The starting design is a 117-residue nanobody that lays its three binding loops (CDRs) and part of its framework across a mostly helical face of its target, a polymerase beta nucleotidyltransferase domain-containing protein from Phocaeicola.

Target sequence: MFQYLKLVKSMLCLDECKAKLVSFKQCFGHEFGIKSIGIFGSVARQENREDSDLDIVVDIDNPTLSTMYTLKTVLTEMFHCEIDLVRFRSSLPPFLKQNIEKEAIYV

Starting nanobody: EVQLVESGGGLVQPGGSLTLSCAASGFTVSNYIHAWYRQAPGKKRELVAFIVGESLTYYMDSVKGRFTISRDNAKNSVYLQMNSLRAEDTAVYYCAAFNLDTAELSWGQGTLVTVSS

Modelled complex:
């Protein structure tokens, strides 16, 4: 039995995830160089389970490794789950690029 | 009730140093992103620095190497050490806390820093 209020939540809710990302982007988006940020994958399709990752796509100007590490760490703390953070680029594998284009919900 | 109270502002000469303090109440500082913002007269409020967890920090380019943000969980306080101050650092400095669980941002009332000869 898990006794941690933040570590084991019921399923991620798309509307709640969107609201948190809107607020985060408003507060810190400029400093991270974020042009756009969105949710894709099972949460965006509303097919996720309790243990699902949260798939996030971001378009960032000139990120450093530190920028991407910091962003992933903050998002992990906000959502209490594994964050699959993808930087959008034209060179992404075609399957992944197609999935993002088809299903990403940007805030 | 969440409250943030800044202190440590004042008048300082160029090249000088100040330490700003932010005392938090109504929550523990370890469960938040803590940030310092500043607003000069006639300008928009801008993010100066933030800290997440024990030591993950971020600084705006113009203050890197001169300013250090830190957190003391025992005192429930956040600090901004400002060194090598310049006239362009003159502003009202605001402590802010972003709740990692609710994604809500809280503000202090501000403390004035004036860098002048």
């Amino acid at each position: 039995m898990f006794q941690y209020l933040k570590l084991v939540k019921s399923m991620l809710c798309l509307d709640e995830c969107k609201a948190k990302l809107v607020s985060f982007k408003q507060c810190f988006g400029h400093e991270f160089g974020i042009k756009s940020i969105g949710i894709f994958g099972s949460v965006a399709r509303q097919e996720n389970r309790e243990d699902s990752d949260l798939d996030i796509v971001v378009d960032i100007d000139n990120p450093t490794l530190s920028t991407m590490y910091t962003l992933k760490t903050v998002l992990t703390e906000m959502f209490h789950c594994e964050i699959d953070l993808v930087r959008f680029r034209s060179s992404l594998p075609p399957f992944l690029k197609q999935n993002i284009e088809k299903e990403a919900i940007y805030v | 009730e969440v409250q943030l109270v800044e202190s440590g502002g004042g008048l300082v000469q160029p090249g000088g140093s100040l330490t700003l303090s932010c005392a938090a109440s109504g929550f523990t500082v370890s469960n938040y992103i803590h940030a310092w913002y500043r607003q000069a007269p006639g300008k928009k409020r801008e993010l100066v620095a933030f800290i997440v967890g024990e030591s993950l920090t971020y600084y705006m380019d113009s203050v890197k190497g001169r300013f250090t943000i830190s957190r003391d969980n025992a005192k429930n306080s956040v600090y901004l050490q400002m060194n090598s101050l310049r006239a362009e650092d003159t502003a009202v400095y605001y402590c802010a806390a972003f709740n990692l669980d609710t994604a809500e941002l809280s503000w202090g009332q501000g403390t004035l820093v004036t860098v002048s000869s």

Numbering is sequential along each chain and follows no antibody scheme. The binder's Ile33, Leu47, Phe50 and Phe98 gather around the target's Phe28. CDR2 extends toward target Tyr69 and Thr73, while CDR3 reaches target Lys20, Ser23 and His80. All structures and binding outcomes here are predictions from modelled interfaces, not measurements. Each round alters the best design so far, called the template.

Round 1 changes tyrosine 58 to lysine in CDR2. The tyrosine rests against target Glu31 and hydrogen-bonds to its backbone. In summary, the prediction is an improvement, and Lys58 enters the template. The lysine trades those contacts for a hydrogen bond to target Thr67, while binder Phe50 loses touch with target Thr70. A flexible hydrogen-bond donor may suit this polar spot better than a rigid ring.

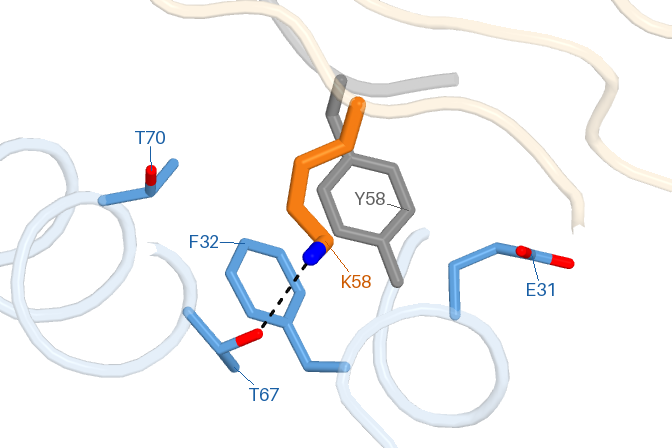
Tyrosine 58 to lysine, with the old side chain gray, the new one orange, and target Glu31, Phe32, Thr67 and Thr70 blue. The close-ups each come from a single predicted structure, whose polar contacts are dashed; a bond that most other predictions lack is treated as absent in the text.

Round 2 changes isoleucine 33 to valine in CDR1 and leucine 105 to tryptophan in CDR3. The isoleucine contacts target Phe28 and Val74, and the leucine meets target Cys27. As modelled, the pair seems to hurt binding badly. No reliable bound arrangement emerges. Valine may leave a gap or tryptophan may crowd the interface, but the effects cannot be separated.

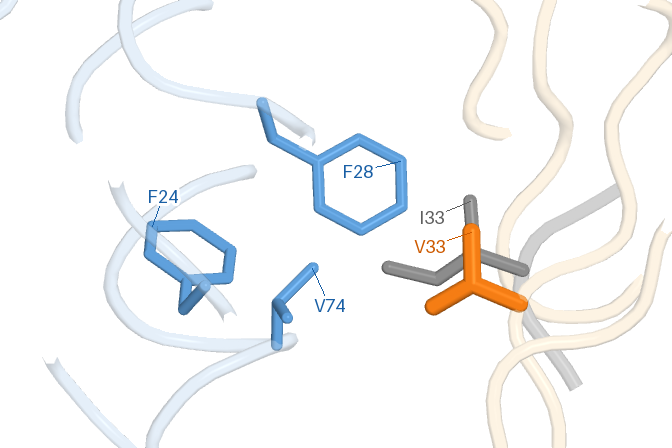
Isoleucine 33 to valine, beside target Phe24, Phe28 and Val74.

Round 3 changes phenylalanine 98 to leucine in CDR3, where the ring lies against target Ser23, Phe24, Cys27, Phe28 and Met78. The substitution pushes predicted binding sharply downward. The nanobody can no longer be placed with confidence. Since leucine is also hydrophobic, the site probably needs the breadth and flatness of the ring.

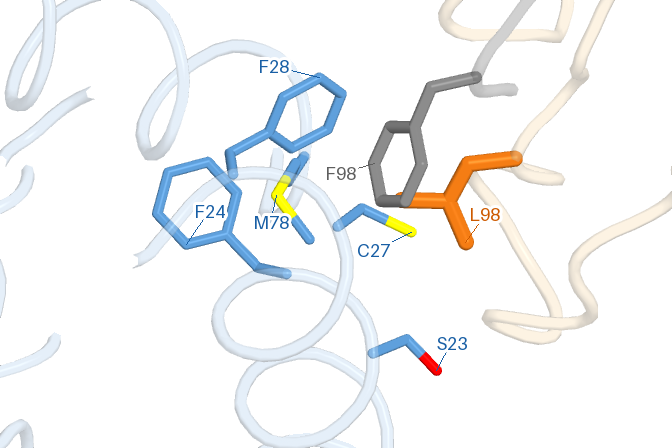
Phenylalanine 98 to leucine, among target Ser23, Phe24, Cys27, Phe28 and Met78.

Round 4 combines phenylalanine 98 to leucine with leucine 56 to isoleucine, at a CDR2 position touching target Tyr69 and Thr73. The variant is dropped, as it is predicted to bind far worse. Leu98 only grazes target Ser23, Cys27 and Phe28, and Ile56 meets target Thr73 and Glu77. Binder Val52 gains contact with Glu77, but binder Ile33, Lys58 and Leu100 lose target Val74, Thr67 and Glu77, respectively. Given round 3, the missing ring could be enough to explain the decline.

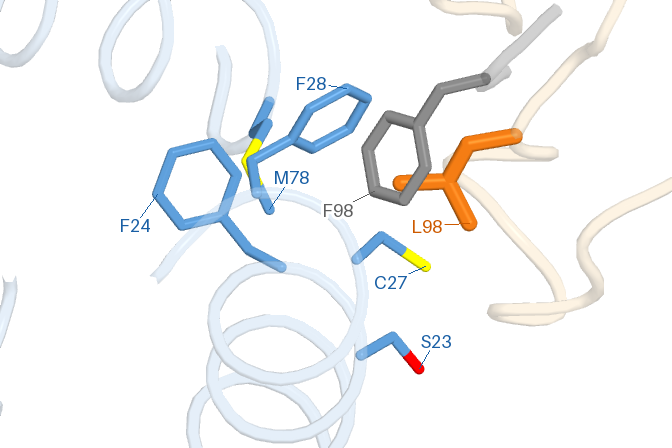
Phenylalanine 98 to leucine in round 4, with target Ser23, Phe24, Cys27, Phe28 and Met78.

Round 5 changes isoleucine 33 to leucine, beside target Phe28 and Val74, and alanine 103 to glutamate in CDR3. The alanine touches target Lys20, and its backbone hydrogen-bonds to target Ser23. This variant is expected to bind much less avidly than the template. Its position on the target is uncertain. Although glutamate could in principle pair with Lys20, it may be too large here, or leucine's different branching may fit poorly.

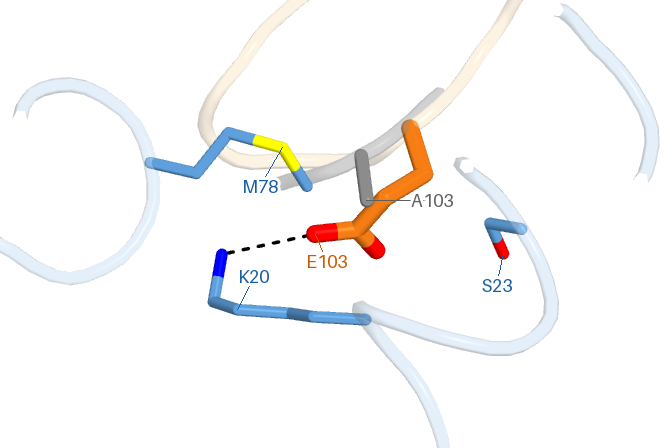
Alanine 103 to glutamate, near target Lys20, Ser23 and Met78.

Round 6 changes tyrosine 59 to lysine in CDR2 and leucine 105 to phenylalanine. The tyrosine just brushes target Glu31, while the leucine sits on target Cys27. Think of the pair as a large downgrade to predicted binding. Lys59 finds no lasting partner, and Phe105 touches both Cys27 and Phe28 of the target. These contacts do not explain the loss.

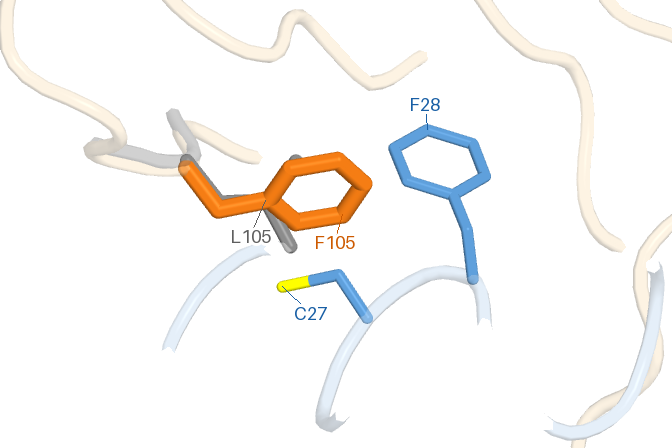
Leucine 105 to phenylalanine, beside target Cys27 and Phe28.

Round 7 changes aspartate 101 to glutamine and alanine 103 to histidine, both in CDR3. The aspartate hydrogen-bonds to target His80 and, through its backbone, to target Lys20; the alanine meets target Lys20 and Ser23. The computed verdict is a major setback. No dependable complex results. Loss of the carboxylate, added bulk at position 103, or both may disturb a loop whose backbone must approach the target closely.

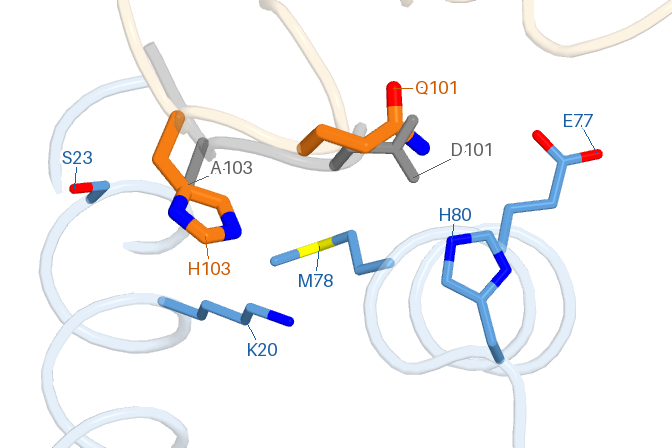
Aspartate 101 to glutamine and alanine 103 to histidine, with target Lys20, Ser23, Glu77, Met78 and His80.

Round 8 changes phenylalanine 50 to serine and lysine 58 to arginine, both in CDR2. In the template, the ring contacts target Phe28, Glu31 and Phe32, and the lysine bonds to target Thr67. The pair seems to help predicted binding, and both substitutions are carried forward. Ser50 hydrogen-bonds to Glu31. Arg58 keeps the Thr67 bond, lies against Glu31 and Phe32, and engages Glu31 through a salt bridge and a hydrogen bond to its backbone. Arginine's guanidinium group can serve several acceptors at once, and the small serine may give it room, though neither substitution is tested alone.

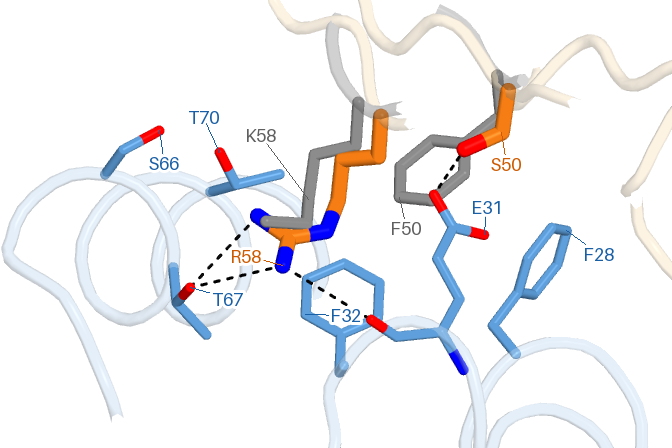
Phenylalanine 50 to serine and lysine 58 to arginine, with target Phe28, Glu31, Phe32 and Thr67 among the neighbours.

Round 9 changes phenylalanine 98 to lysine. The ring now covers target Ser23, Phe24, Cys27 and Phe28. This drives computed binding steeply downward. The model yields no trustworthy placement, plausibly because lysine both removes the aromatic surface and brings a charge to a largely nonpolar patch.

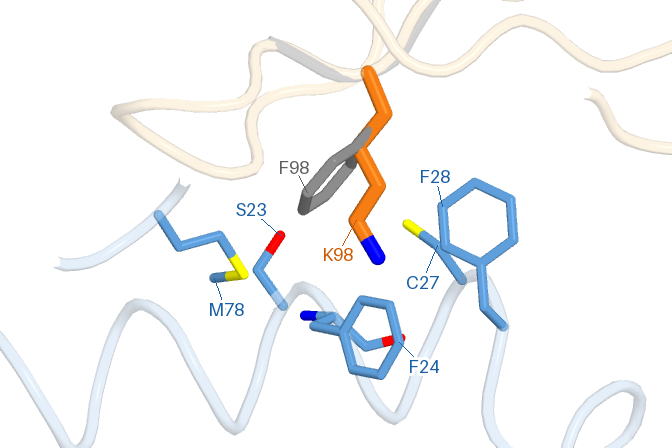
Phenylalanine 98 to lysine, laid onto the earlier design's pose, with target Ser23, Phe24, Cys27, Phe28 and Met78.

Round 10 changes asparagine 31 to aspartate, at a CDR1 position in faint contact with target Glu77. The variant is predicted to bind worse and is set aside. Asp31 makes no consistent contact with the target. Because the two side chains are nearly the same shape, repulsion from Glu77 is a reasonable inference.

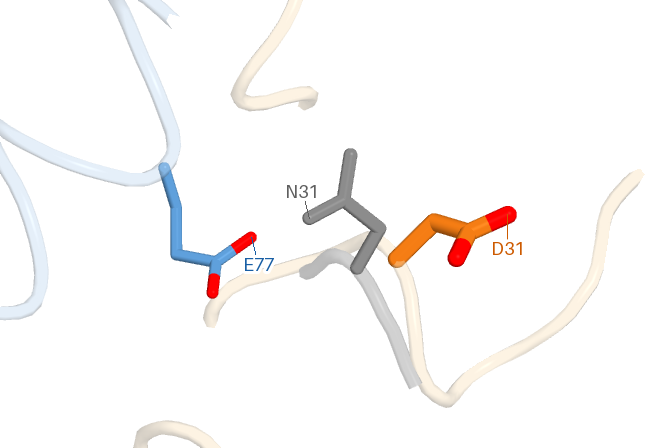
Asparagine 31 to aspartate, near target Glu77.

Round 11 changes isoleucine 33 to tryptophan and arginine 58 to asparagine. The isoleucine now nestles against target Phe24, Phe28 and Val74, and the arginine holds target Glu31, Phe32 and Thr67. The variant is expected to bind far less avidly than the template. The nanobody shifts: Trp33 meets target Cys27, Phe28 and Glu31, and Asn58 meets target His30 and Glu31. Binder Val52 moves from target Val74 to Phe28, Glu31 and Phe32. In the framework, Tyr37 loses its bond to the Cys27 backbone and Leu47 leaves Glu31. The bulky indole, the lost salt bridge, or both may displace the binder into a poorer fit.

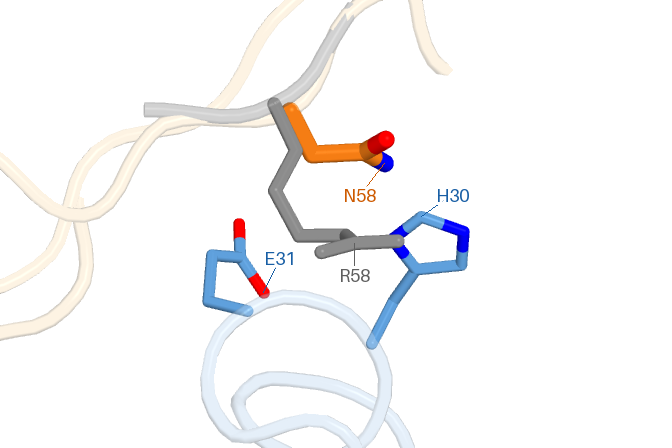
Arginine 58 to asparagine, with the old binder laid onto the new pose beside target His30 and Glu31.

Round 12 changes isoleucine 33 to glycine and aspartate 101 to glutamate. The former touches target Phe24, Phe28 and Val74, and the latter bonds to target Lys20 and His80. This amounts to a severe downgrade in modelled binding. No convincing pose is found. Glycine removes a hydrophobic side chain, and glutamate keeps the charge but lengthens its reach, so either could be responsible.

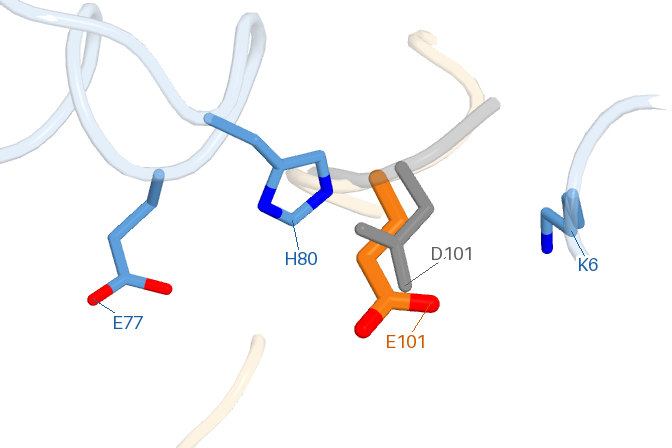
Aspartate 101 to glutamate, with target Lys6, Glu77 and His80.

Round 13 changes leucine 56 to threonine, where the leucine spans target Tyr69, Thr70 and Thr73. In short, the prediction is a setback. Thr56 retains only a glancing contact with Thr70. The shorter, more polar side chain probably cannot cover the ring and methyl groups of this helical surface.

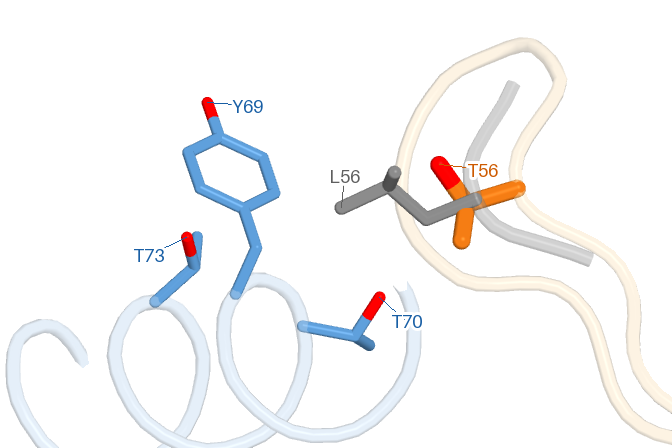
Leucine 56 to threonine, beside target Tyr69, Thr70 and Thr73.

Round 14 changes leucine 105 to aspartate, at the contact with target Cys27. By the calculation, this seems to hurt binding greatly. The bound geometry becomes uncertain. A carboxylate is costly to strip of water, and the cysteine presumably offers little in return.

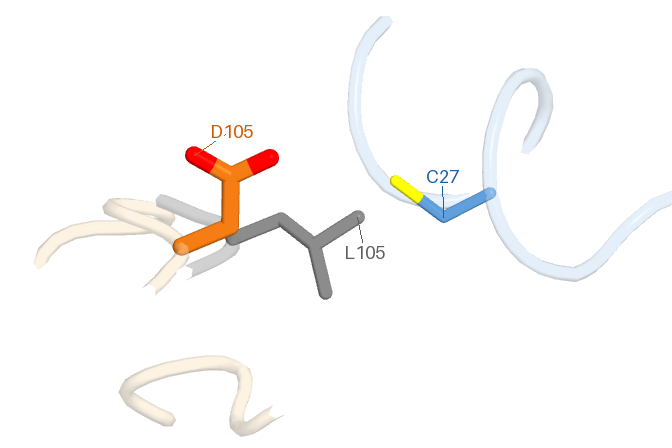
Leucine 105 to aspartate, laid onto the earlier design's pose beside target Cys27.

Round 15 changes asparagine 31 to alanine and arginine 58 to lysine. The asparagine skims target Glu77, while the arginine engages target Glu31, Phe32 and Thr67. Together the substitutions push predicted binding downward. Ala31 has no stable contact. Lys58 still reaches all three of arginine's partners but lacks the salt bridge and backbone bond to Glu31. That suggests positive charge alone is insufficient, although position 31 may share the blame.

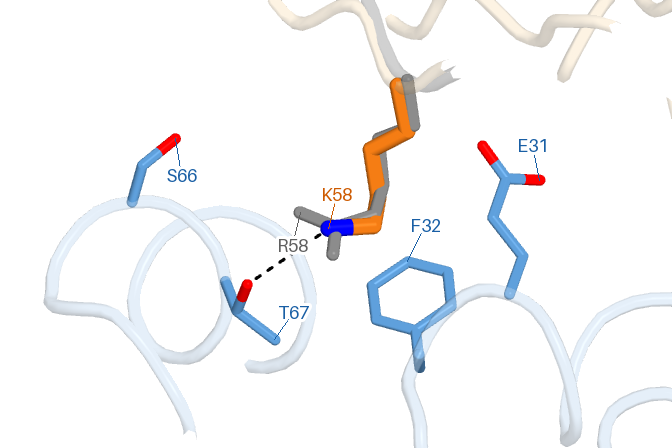
Arginine 58 to lysine, with target Glu31, Phe32, Ser66 and Thr67.

Round 16 changes valine 29 to serine, at a CDR1 position with no persistent target contact. The variant is kept as the template, since it is predicted to bind better. Ser29 has no steady partner on the target either, but nearby binder Asn31 gains a hydrogen bond to the backbone of target Glu77. The benefit is probably indirect, arising from a change in loop shape.

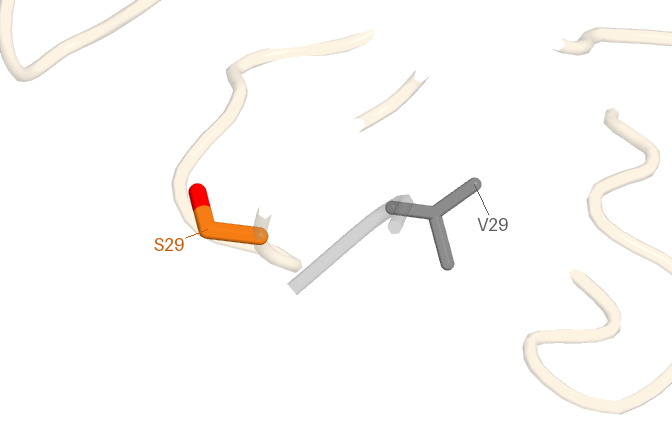
Valine 29 to serine, with the old binder laid onto the new pose and no target residue close enough to draw.

This variant is the best of the series and is predicted to bind far better than the start. It carries valine 29 to serine, phenylalanine 50 to serine and tyrosine 58 to arginine.

Final nanobody: EVQLVESGGGLVQPGGSLTLSCAASGFTSSNYIHAWYRQAPGKKRELVASIVGESLTRYMDSVKGRFTISRDNAKNSVYLQMNSLRAEDTAVYYCAAFNLDTAELSWGQGTLVTVSS

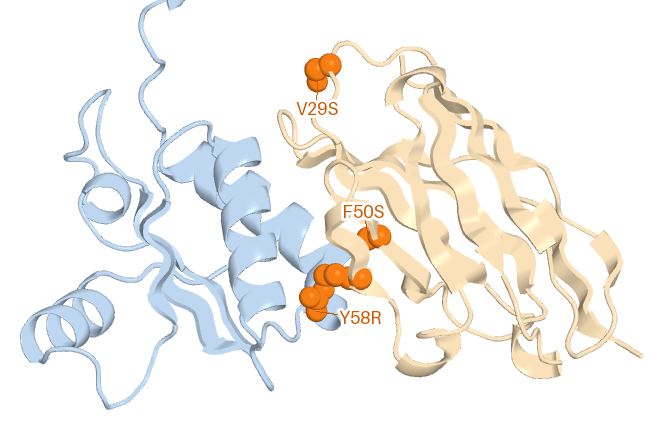
The final complex, with the target pale blue, the binder pale orange, and side chains that differ from the start as orange spheres.

The predictions favor a binder that covers the target's Phe24, Cys27, Phe28 and Val74 with closely fitted hydrophobic side chains. That means an aromatic Phe98 together with Ile33 and Leu105, although position 33 is varied only alongside other substitutions. Binder Leu56 supplies the nonpolar reach for target Tyr69, Thr70 and Thr73. Binder Tyr37, Leu47, Val52 and Leu100 also make contact but remain untested.

Around this core, the predictions favor well-placed polar groups: binder Ser50 and Arg58 together at target Glu31, Asp101 at target His80, a small Ala103 beside target Lys20 and Ser23, and Asn31, apparently helped by Ser29, at the backbone of target Glu77. They argue against lysine or leucine at binder position 98, aspartate at 31 or 105, and a short polar residue at 56. On the weaker evidence of paired substitutions, they also discourage added bulk at 33, 103 and 105.